Designing an antibody Fv against antitoxin HipB

The target is antitoxin HipB from Clostridium, with this sequence: MLALKIARVKKELTQEGLSKISGVNRVTISNIERGKQSILDTPAGTLLKIAKALDTDITTLFFSEE

The starting Fv, with heavy and light chains each numbered sequentially, is: VH: QVQLQESGPGLVKPSETLSLTCTVSGGSISSNNFLWGWIRQPPGKGLEWIGSIIHGGITYYNPSLKSRVTISVDTSKNQFSLKMNSMTAADTAVYYCARGTLLVSESGDIILSLYLDYWGQGTLVTVSS VL: QSALTQPPSVSGAPGQRVAISCTGSSASIGTRNAVHWYQQLPRTAPKLLIYGNSNRPSGVPDRFSGSQSGTSASLVITGLQPEDEADYFCQSLDSSNVTAVFGTGTKVTVL

Folding the sequences together gives this model.
């Protein structure tokens, strides 16, 4: 998922850096960014932790306008 | 099956702080699938969301109440709590705790939804001198 | 944040059909917001009646149904029973603050 990578890089965070701030396992972050894990198969609380760490809302980050 | 029970004082003096605790049984508060919320209902009136907490301590508050509200969790006791500062007569209400299921689904677009599938019985809090 | 708008009351005789509207804006009811419904019997806590616009939890009779279109949702009760006399609330999510937004509530009276 390109939008997650863009948001992370804009905050100047590595995947490990985002993992530490969000409390979400780095492998989970990597799998979502690479499209190996669907957001529909990810607990919503995990998505909320990532969005909170990136200072944005879950809809803007994961659920594009299309 | 999950059960929720509110506890705390039924009477609070004006300007003081309300402190309520919700005890969860039949399920774990430590889950990324659930959100733990507080709702209030003034006598004879509608429901108002106060706020919620998820596992890991992240909180979400009703913007109109945010300056007065703190929600916290104690995983060792399987409890979550509400503190509300500067209570007034307008805050007299039945206070409910509830478990929320936060669901990501797809129906044309991807939908985020929150619904409250278990509620406590409620506790009346009266603000009076 | 604005509550969702519901009629204050509706009524029907036993066996009749009643419908309760729930109206919001595109920010509160739309393509990214599901609507849920709660039944509150007198002096009790609310109970989940419909979730995700149209799904019934186990134990909810099939005479209760929900739907959503545009910025509105509807709860329909067919075969109205005396025990259906209660307050009904719709609810959506303001995803920007992860805040539940409740409807104003509708009292159903069984004549």
């Amino acid at each position: 998922m390109l939008a997650l990578k863009i948001a992370r890089v804009k905050k100047e965070l590595t995947q490990e850096g985002l993992s530490k701030i969000s409390g979400v396992n780095r492998v989970t972050i990597s799998n979502i960014e690479r499209g190996k894990q669907s957001i529909l198969d990810t607990p919503a609380g995990t998505l909320l932790k990532i969005a909170k760490a990136l200072d944005t809302d879950i809809t803007t980050l994961f659920f594009s306008e299309e | 099956q999950v059960q929720l029970q509110e506890s705390g004082p039924g009477l609070v003096k004006p300007s003081e702080t309300l402190s309520l605790t919700c005890t969860v049984s039949g399920g774990s508060i430590s889950s990324n699938n659930f959100l733990w919320g507080w709702i209030r209902q003034p006598p004879g009136k509608g429901l108002e969301w106060i706020g919620s907490i998820i596992h890991g301590g992240i909180t979400y508050y009703n913007p109109s109440l945010k300056s007065r509200v703190t929600i916290s969790v104690d995983t060792s006791k399987n409890q979550f709590s509400l503190k509300m500062n500067s209570m007034t007569a307008a805050d007299t209400a039945v206070y409910y705790c509830a478990r929320g299921t936060l669901l990501v689904s797809e129906s044309g677009d991807i939908i985020l939804s929150l619904y409250l599938d278990y509620w406590g019985q409620g506790t009346l809090v009266t603000v009076s001198s | 944040q604005s509550a969702l708008t519901q009629p204050p009351s509706v009524s029907g005789a036993p066996g009749q059909r009643v419908a309760i509207s729930c109206t919001g804006s595109s920010a509160s009811i739309g393509t990214r917001n599901a609507v849920h419904w709660y039944q509150q019997l007198p002096r009790t806590a609310p109970k989940l009646l419909i979730y995700g616009n149209s799904n019934r939890p186990s134990g909810v009779p099939d005479r209760f149904s929900g739907s959503q279109s545009g910025t509105s949702a509807s709860l329909v009760i067919t075969g109205l029973q005396p025990e259906d006399e209660a307050d009904y609330f719709c609810q959506s999510l303001d995803s920007s603050n992860v805040t539940a937004v409740f409807g104003t509530g509708t009292k159903v009276t069984v004549l």

All structures and outcomes here come from computational prediction and may not reflect real binding.

Mutant 1 combines heavy N32W and I110M. In CDR-H1, N32 rests against target G45, shares a backbone hydrogen bond with it, and hydrogen bonds to target K49. In CDR-H3, I110 packs against target F63. The mutant looks like a worse binder than the starting design in the prediction. It has no reliable pose, so its contacts cannot be read. Tryptophan may be too bulky for the polar site at position 32, although the methionine could also contribute.

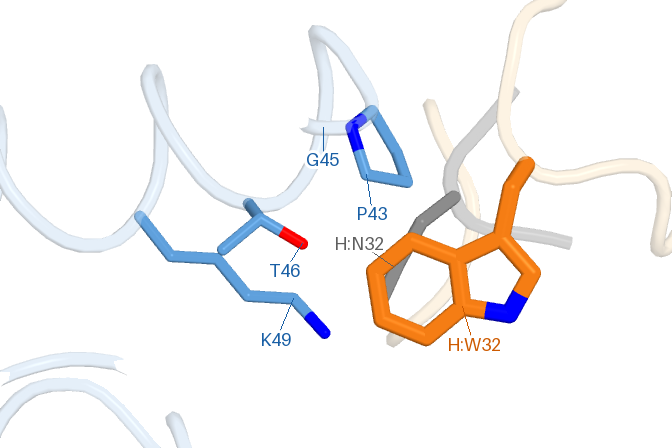
Heavy N32W near target P43, G45, T46 and K49, with the old side chain gray, the new one orange and target residues blue. Here and below, any dashes link polar atoms that lie close in one sampled model; a bond that most other predictions lack is treated as absent in the text.

Mutant 2 carries heavy D109H, at a CDR-H3 aspartate that only grazes target E66. It is predicted to be a stronger binder than the starting design and becomes the working design. H109 makes no consistent contact, and heavy I54 loses its packing on target K49, so new contacts do not explain the gain. Removing a negative charge near a glutamate may relieve repulsion.

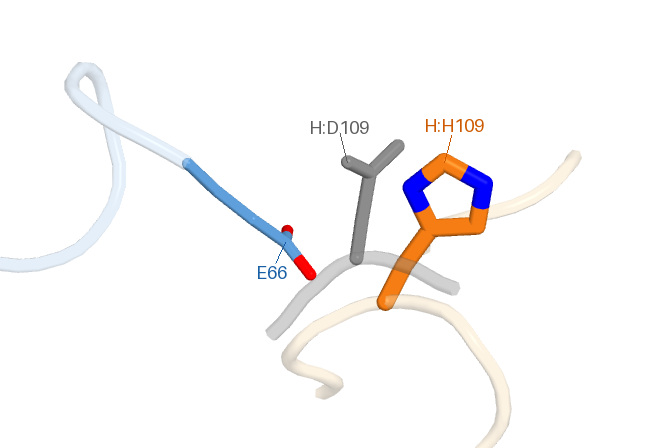
Heavy D109H beside target E66.

Mutant 3 pairs heavy N32D with N33W. Here N32 meets target G45 and hydrogen bonds to T46 and K49, while N33 lightly brushes target P43. Compared with the working design, the pair produces tighter predicted binding, and both edits are kept. D32 retains the bonds to G45 and T46, packs against P43 and forms a salt bridge with K49. W33 lies against target T42 and P43. Heavy V104 also shifts from target A44 to L40, which heavy E106 leaves. A carboxylate suits the lysine and an aromatic face suits the proline, so either edit could account for the gain.

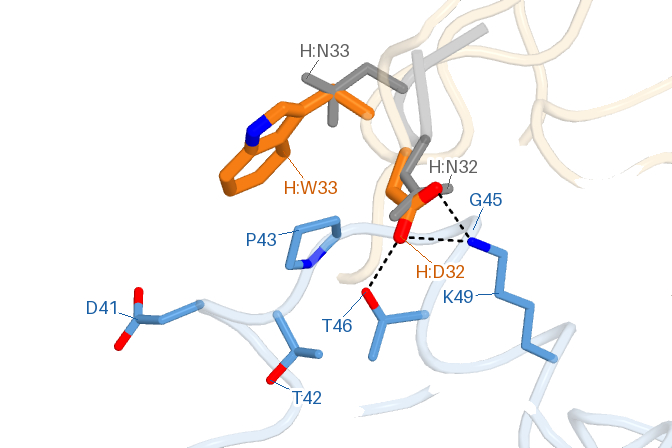
Heavy N32D and N33W with target T42, P43, G45, T46 and K49.

Mutant 4 makes heavy H55Y in CDR-H2, where the histidine has only marginal contact with target K49. The prediction places it level with the working design, and the edit is not kept. Tyrosine is just as marginal, which suggests that this side chain contributes little.

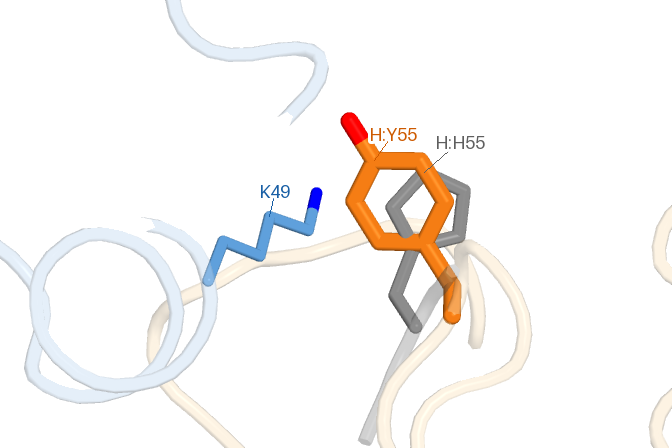
Heavy H55Y beside target K49.

Mutant 5 combines heavy I54V and H55Y with light R32H and S96K. Heavy I54 packs against target G45 and L48. Heavy H55, light R32 and light S96 only skim target K49, F63 and D57, respectively. Little effect on affinity is expected, and the working design stands. V54 loosens its packing, Y55 makes a backbone hydrogen bond to K49, and both new light residues remain peripheral. Light V98 reaches target L48, and heavy E106 replaces V104 against target L40. Small gains and losses may cancel.

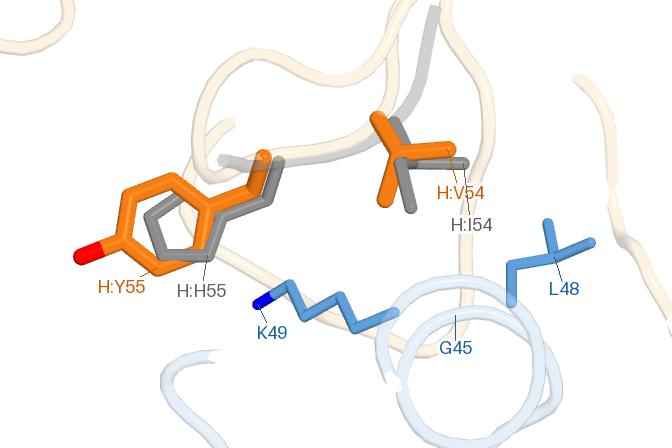
Heavy I54V and H55Y with target G45, L48 and K49.

Mutant 6 introduces heavy D32R, replacing the aspartate that packs against target P43 and G45, hydrogen bonds to G45 and T46, and pairs with K49. Modelled with the target, it is seemingly a much weaker binder and is discarded. No dependable pose emerges. Arginine probably fails because it brings a long, positive side chain toward a lysine, in a site that suits a short, negative one.

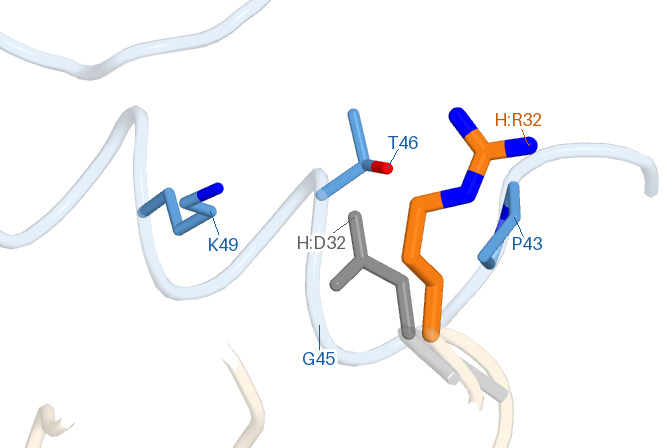
Heavy D32R near target P43, G45, T46 and K49.

Mutant 7 carries heavy I110F, at the isoleucine that packs against target F63. It looks like a better binder in the prediction and becomes the working design. F110 keeps F63, extends to target I39, L40 and E66, and makes a backbone hydrogen bond to E66. Heavy E106 takes over from V104 against L40. The larger ring appears to cover a hydrophobic patch that isoleucine only partly reaches.

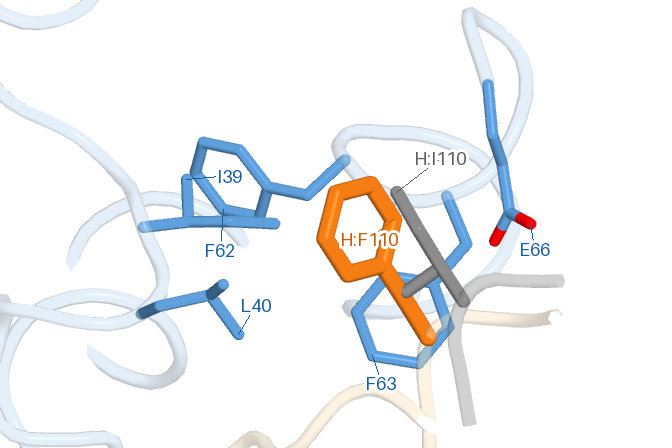
Heavy I110F among target I39, L40, F62, F63 and E66.

Mutant 8 pairs heavy W33F with L102F. W33 covers target T42 and P43, while L102, in CDR-H3, packs against target A44 and L48. The mutant is predicted to bind far more weakly than the working design, so neither edit is kept. F33 holds P43 but loses T42, and F102 touches the same residues as leucine. Heavy F110 also loses its packing and hydrogen bond with target E66, and heavy D32 loses packing on target K49. The smaller ring at 33 may cover too little, or the larger residue at 102 may displace its neighbors.

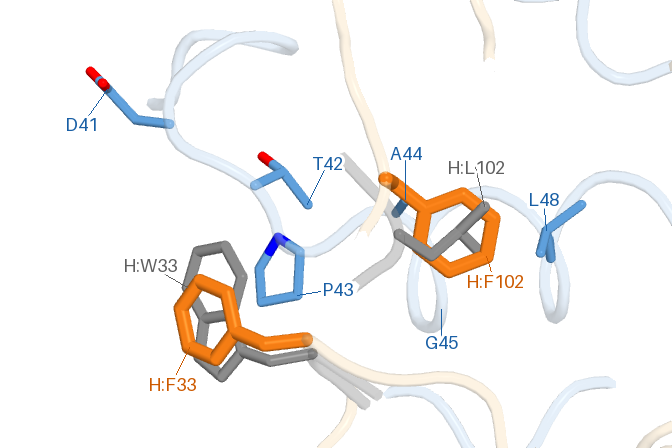
Heavy W33F and L102F with target T42, P43, A44, G45 and L48.

Mutant 9 combines heavy D32G, L102F and I111S with light R32G. Heavy D32 engages target P43, G45, T46 and K49, L102 meets target A44 and L48, and I111 grazes target F63. Light R32 now forms a salt bridge with target E66. Together the edits produce much looser predicted binding and are dropped. The model cannot place this Fv with confidence. Removing two salt bridges is a plausible cause, though the four edits cannot be separated.

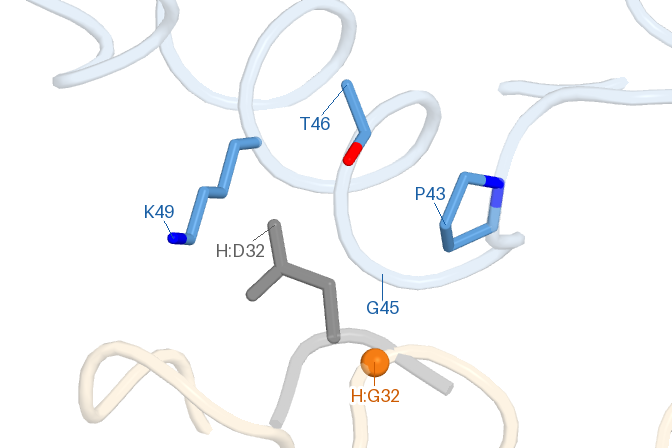
Heavy D32G near target P43, G45, T46 and K49.

Mutant 10 carries heavy L102F, S105N and L112T with light S95P. Heavy L102 packs against target A44 and L48, S105 brushes target L40, and L112 lies against target I58 and F63. Light S95 hydrogen bonds to target T59. The prediction puts the mutant far below the working design, which stays unchanged. F102 trades L48 for I58, N105 remains marginal, T112 only grazes T59, and P95 has no stable contact. Heavy L35 picks up L48, but heavy D32, E106 and F110 each lose some packing. A small polar residue at 112 may leave the hydrophobic surface poorly covered, although the recurring L102F is also suspect.

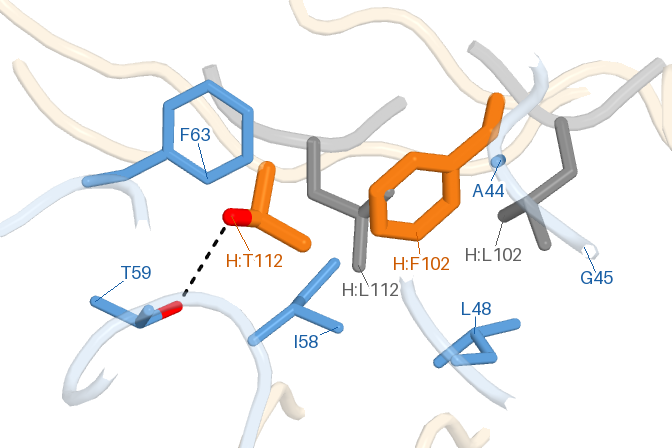
Heavy L102F and L112T with target A44, L48, I58, T59 and F63.

Mutant 11 makes heavy Y60N, at a CDR-H2 tyrosine that rests on target L48. No appreciable effect on affinity is expected, and the edit is not adopted. N60 only skims target L48 and K52. Heavy L102 also loses L48, while light R32 gains packing on target F63. The tyrosine ring seems dispensable.

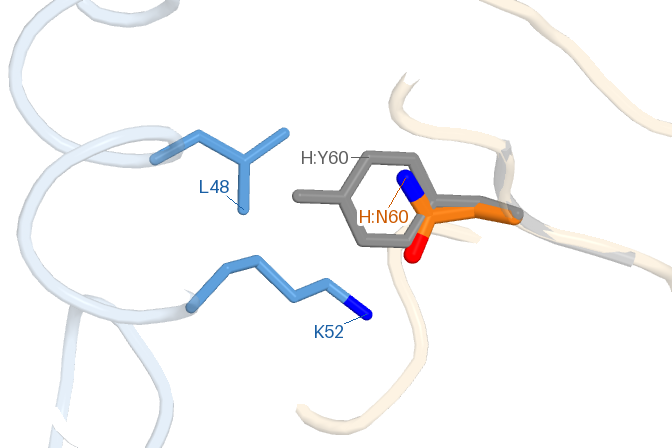
Heavy Y60N with target L48 and K52.

Mutant 12 pairs heavy L103W with V104Y. L103 lies just within reach of target A44, and V104 packs against target F63. In the modelled complex this is seemingly a far weaker binder, and both edits are set aside. W103 finds no lasting contact. Y104 meets target L40 as well as F63, but heavy E106 loses L40, F110 loses target I39, and D32 loses packing on target K49. The added bulk may crowd a loop that already fits.

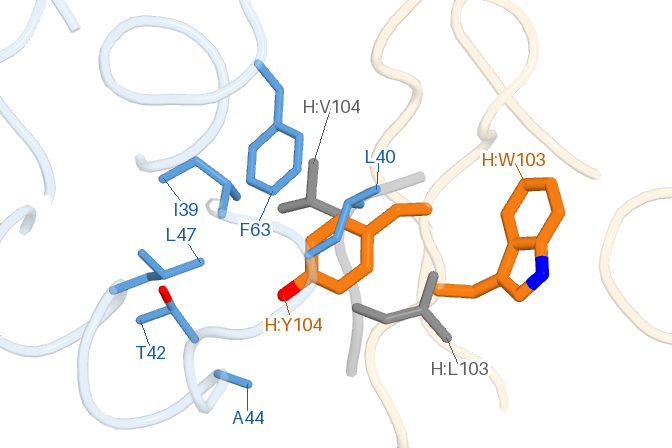
Heavy L103W and V104Y near target I39, L40, A44 and F63, with the old binder laid onto the new pose.

Mutant 13 combines heavy I54H and Y60N with light S95A and S96Q. Heavy I54 packs against target G45 and Y60 against target L48. In CDR-L3, S95 hydrogen bonds to target T59 and S96 grazes target D57. The mutant looks like a better binder in the prediction, and all four edits enter the working design. H54 packs against target K49 and Q96 against D57, while N60 and A95 make only slight contact. Heavy I58 gains L48 as L102 loses it, light R32 gains target F63, and heavy D32 loses packing on K49 but keeps its salt bridge. Since Y60N alone is neutral, the benefit probably involves the other edits, perhaps the polar side chains now meeting charged target residues.

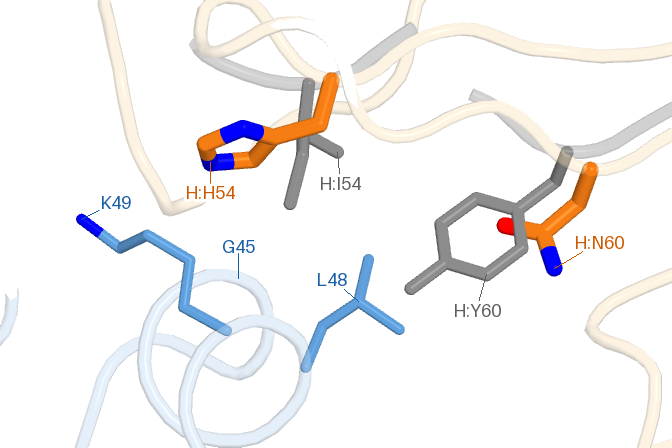
Heavy I54H and Y60N with target G45, L48 and K49.

Mutant 14 makes heavy D32N, returning to the starting residue in place of the aspartate that bonds to target G45 and T46 and pairs with K49. It is predicted to be a much weaker binder than the working design and is not kept. Its pose is too uncertain to interpret. Asparagine has nearly the same shape as aspartate, so this single edit points to the negative charge as important in this design.

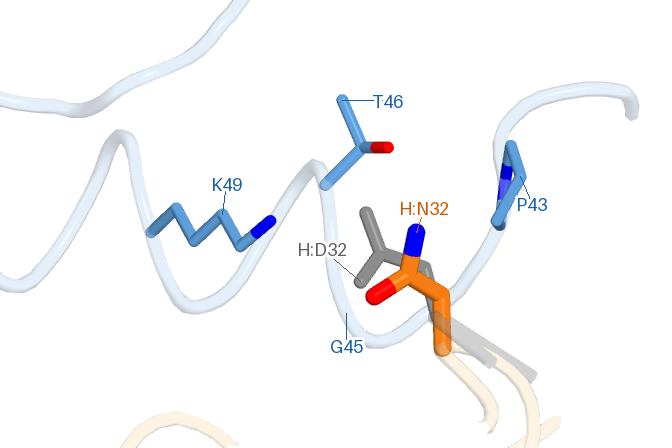
Heavy D32N near target P43, G45, T46 and K49.

Mutant 15 pairs heavy I58V with F110I. Heavy I58 packs against target L48, K49 and K52, while F110 spans target I39, L40, F63 and E66. The pair produces far looser predicted binding and is rejected. No trustworthy pose is found. Both edits shrink well-packed side chains, and F110I reverses an earlier gain. Earlier designs hold a pose with I110, however, so the valine or the intervening edits may also matter.

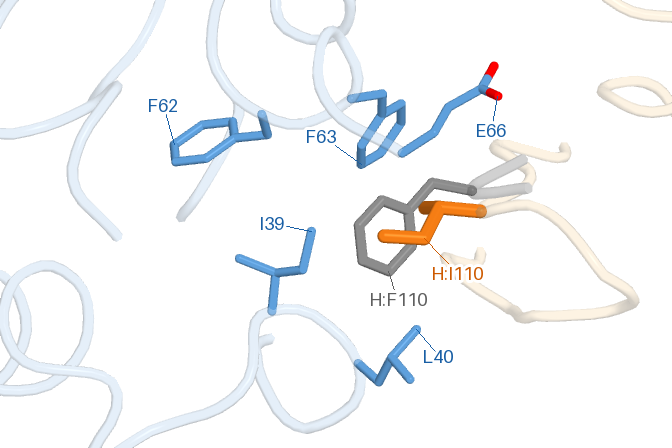
Heavy F110I near target I39, L40, F62, F63 and E66.

The best design overall is mutant 13, which has a confidently modelled interface and is predicted to bind far better than the start. It carries heavy N32D, N33W, I54H, Y60N, D109H and I110F, with light S95A and S96Q.

Its sequence is: VH: QVQLQESGPGLVKPSETLSLTCTVSGGSISSDWFLWGWIRQPPGKGLEWIGSIHHGGITNYNPSLKSRVTISVDTSKNQFSLKMNSMTAADTAVYYCARGTLLVSESGHFILSLYLDYWGQGTLVTVSS VL: QSALTQPPSVSGAPGQRVAISCTGSSASIGTRNAVHWYQQLPRTAPKLLIYGNSNRPSGVPDRFSGSQSGTSASLVITGLQPEDEADYFCQSLDAQNVTAVFGTGTKVTVL

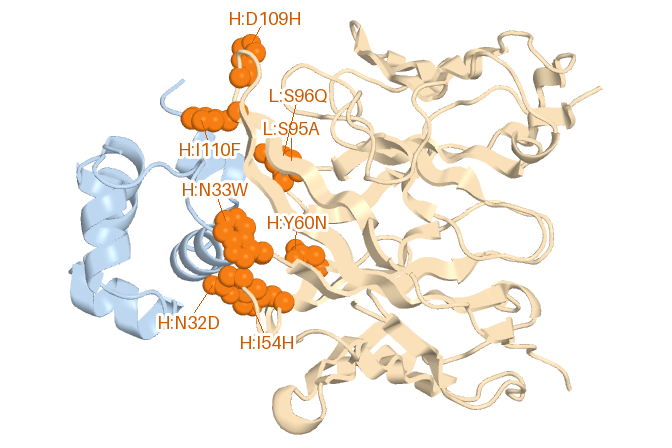
The whole final complex, with the target pale blue, the binder pale orange and side chains that differ from the start shown as orange spheres.

The predictions favor a binder that holds two regions of this target. At the helix running from target A44 through K49, they favor aspartate at heavy 32, bonding to G45 and T46 and pairing with K49. Beside it, tryptophan at heavy 33 covers target T42 and P43, while heavy H54 and I58 pack along the helix. On the hydrophobic surface of target I39, L40, I58 and F63, they favor phenylalanine at heavy 110, supported by the aliphatic V104 and L112. Nearby, target E66 suits histidine over aspartate at heavy 109, and in the final model it hydrogen bonds to H109 and pairs with light R32.

Heavy 55 and 60 appear tolerant of the substitutions tried. The predictions argue most clearly against removing or reversing the charge at heavy 32. With less certainty, because the edits come in groups, they also disfavor aromatic bulk at heavy 102 to 104 and smaller side chains at heavy 33, 58 and 112.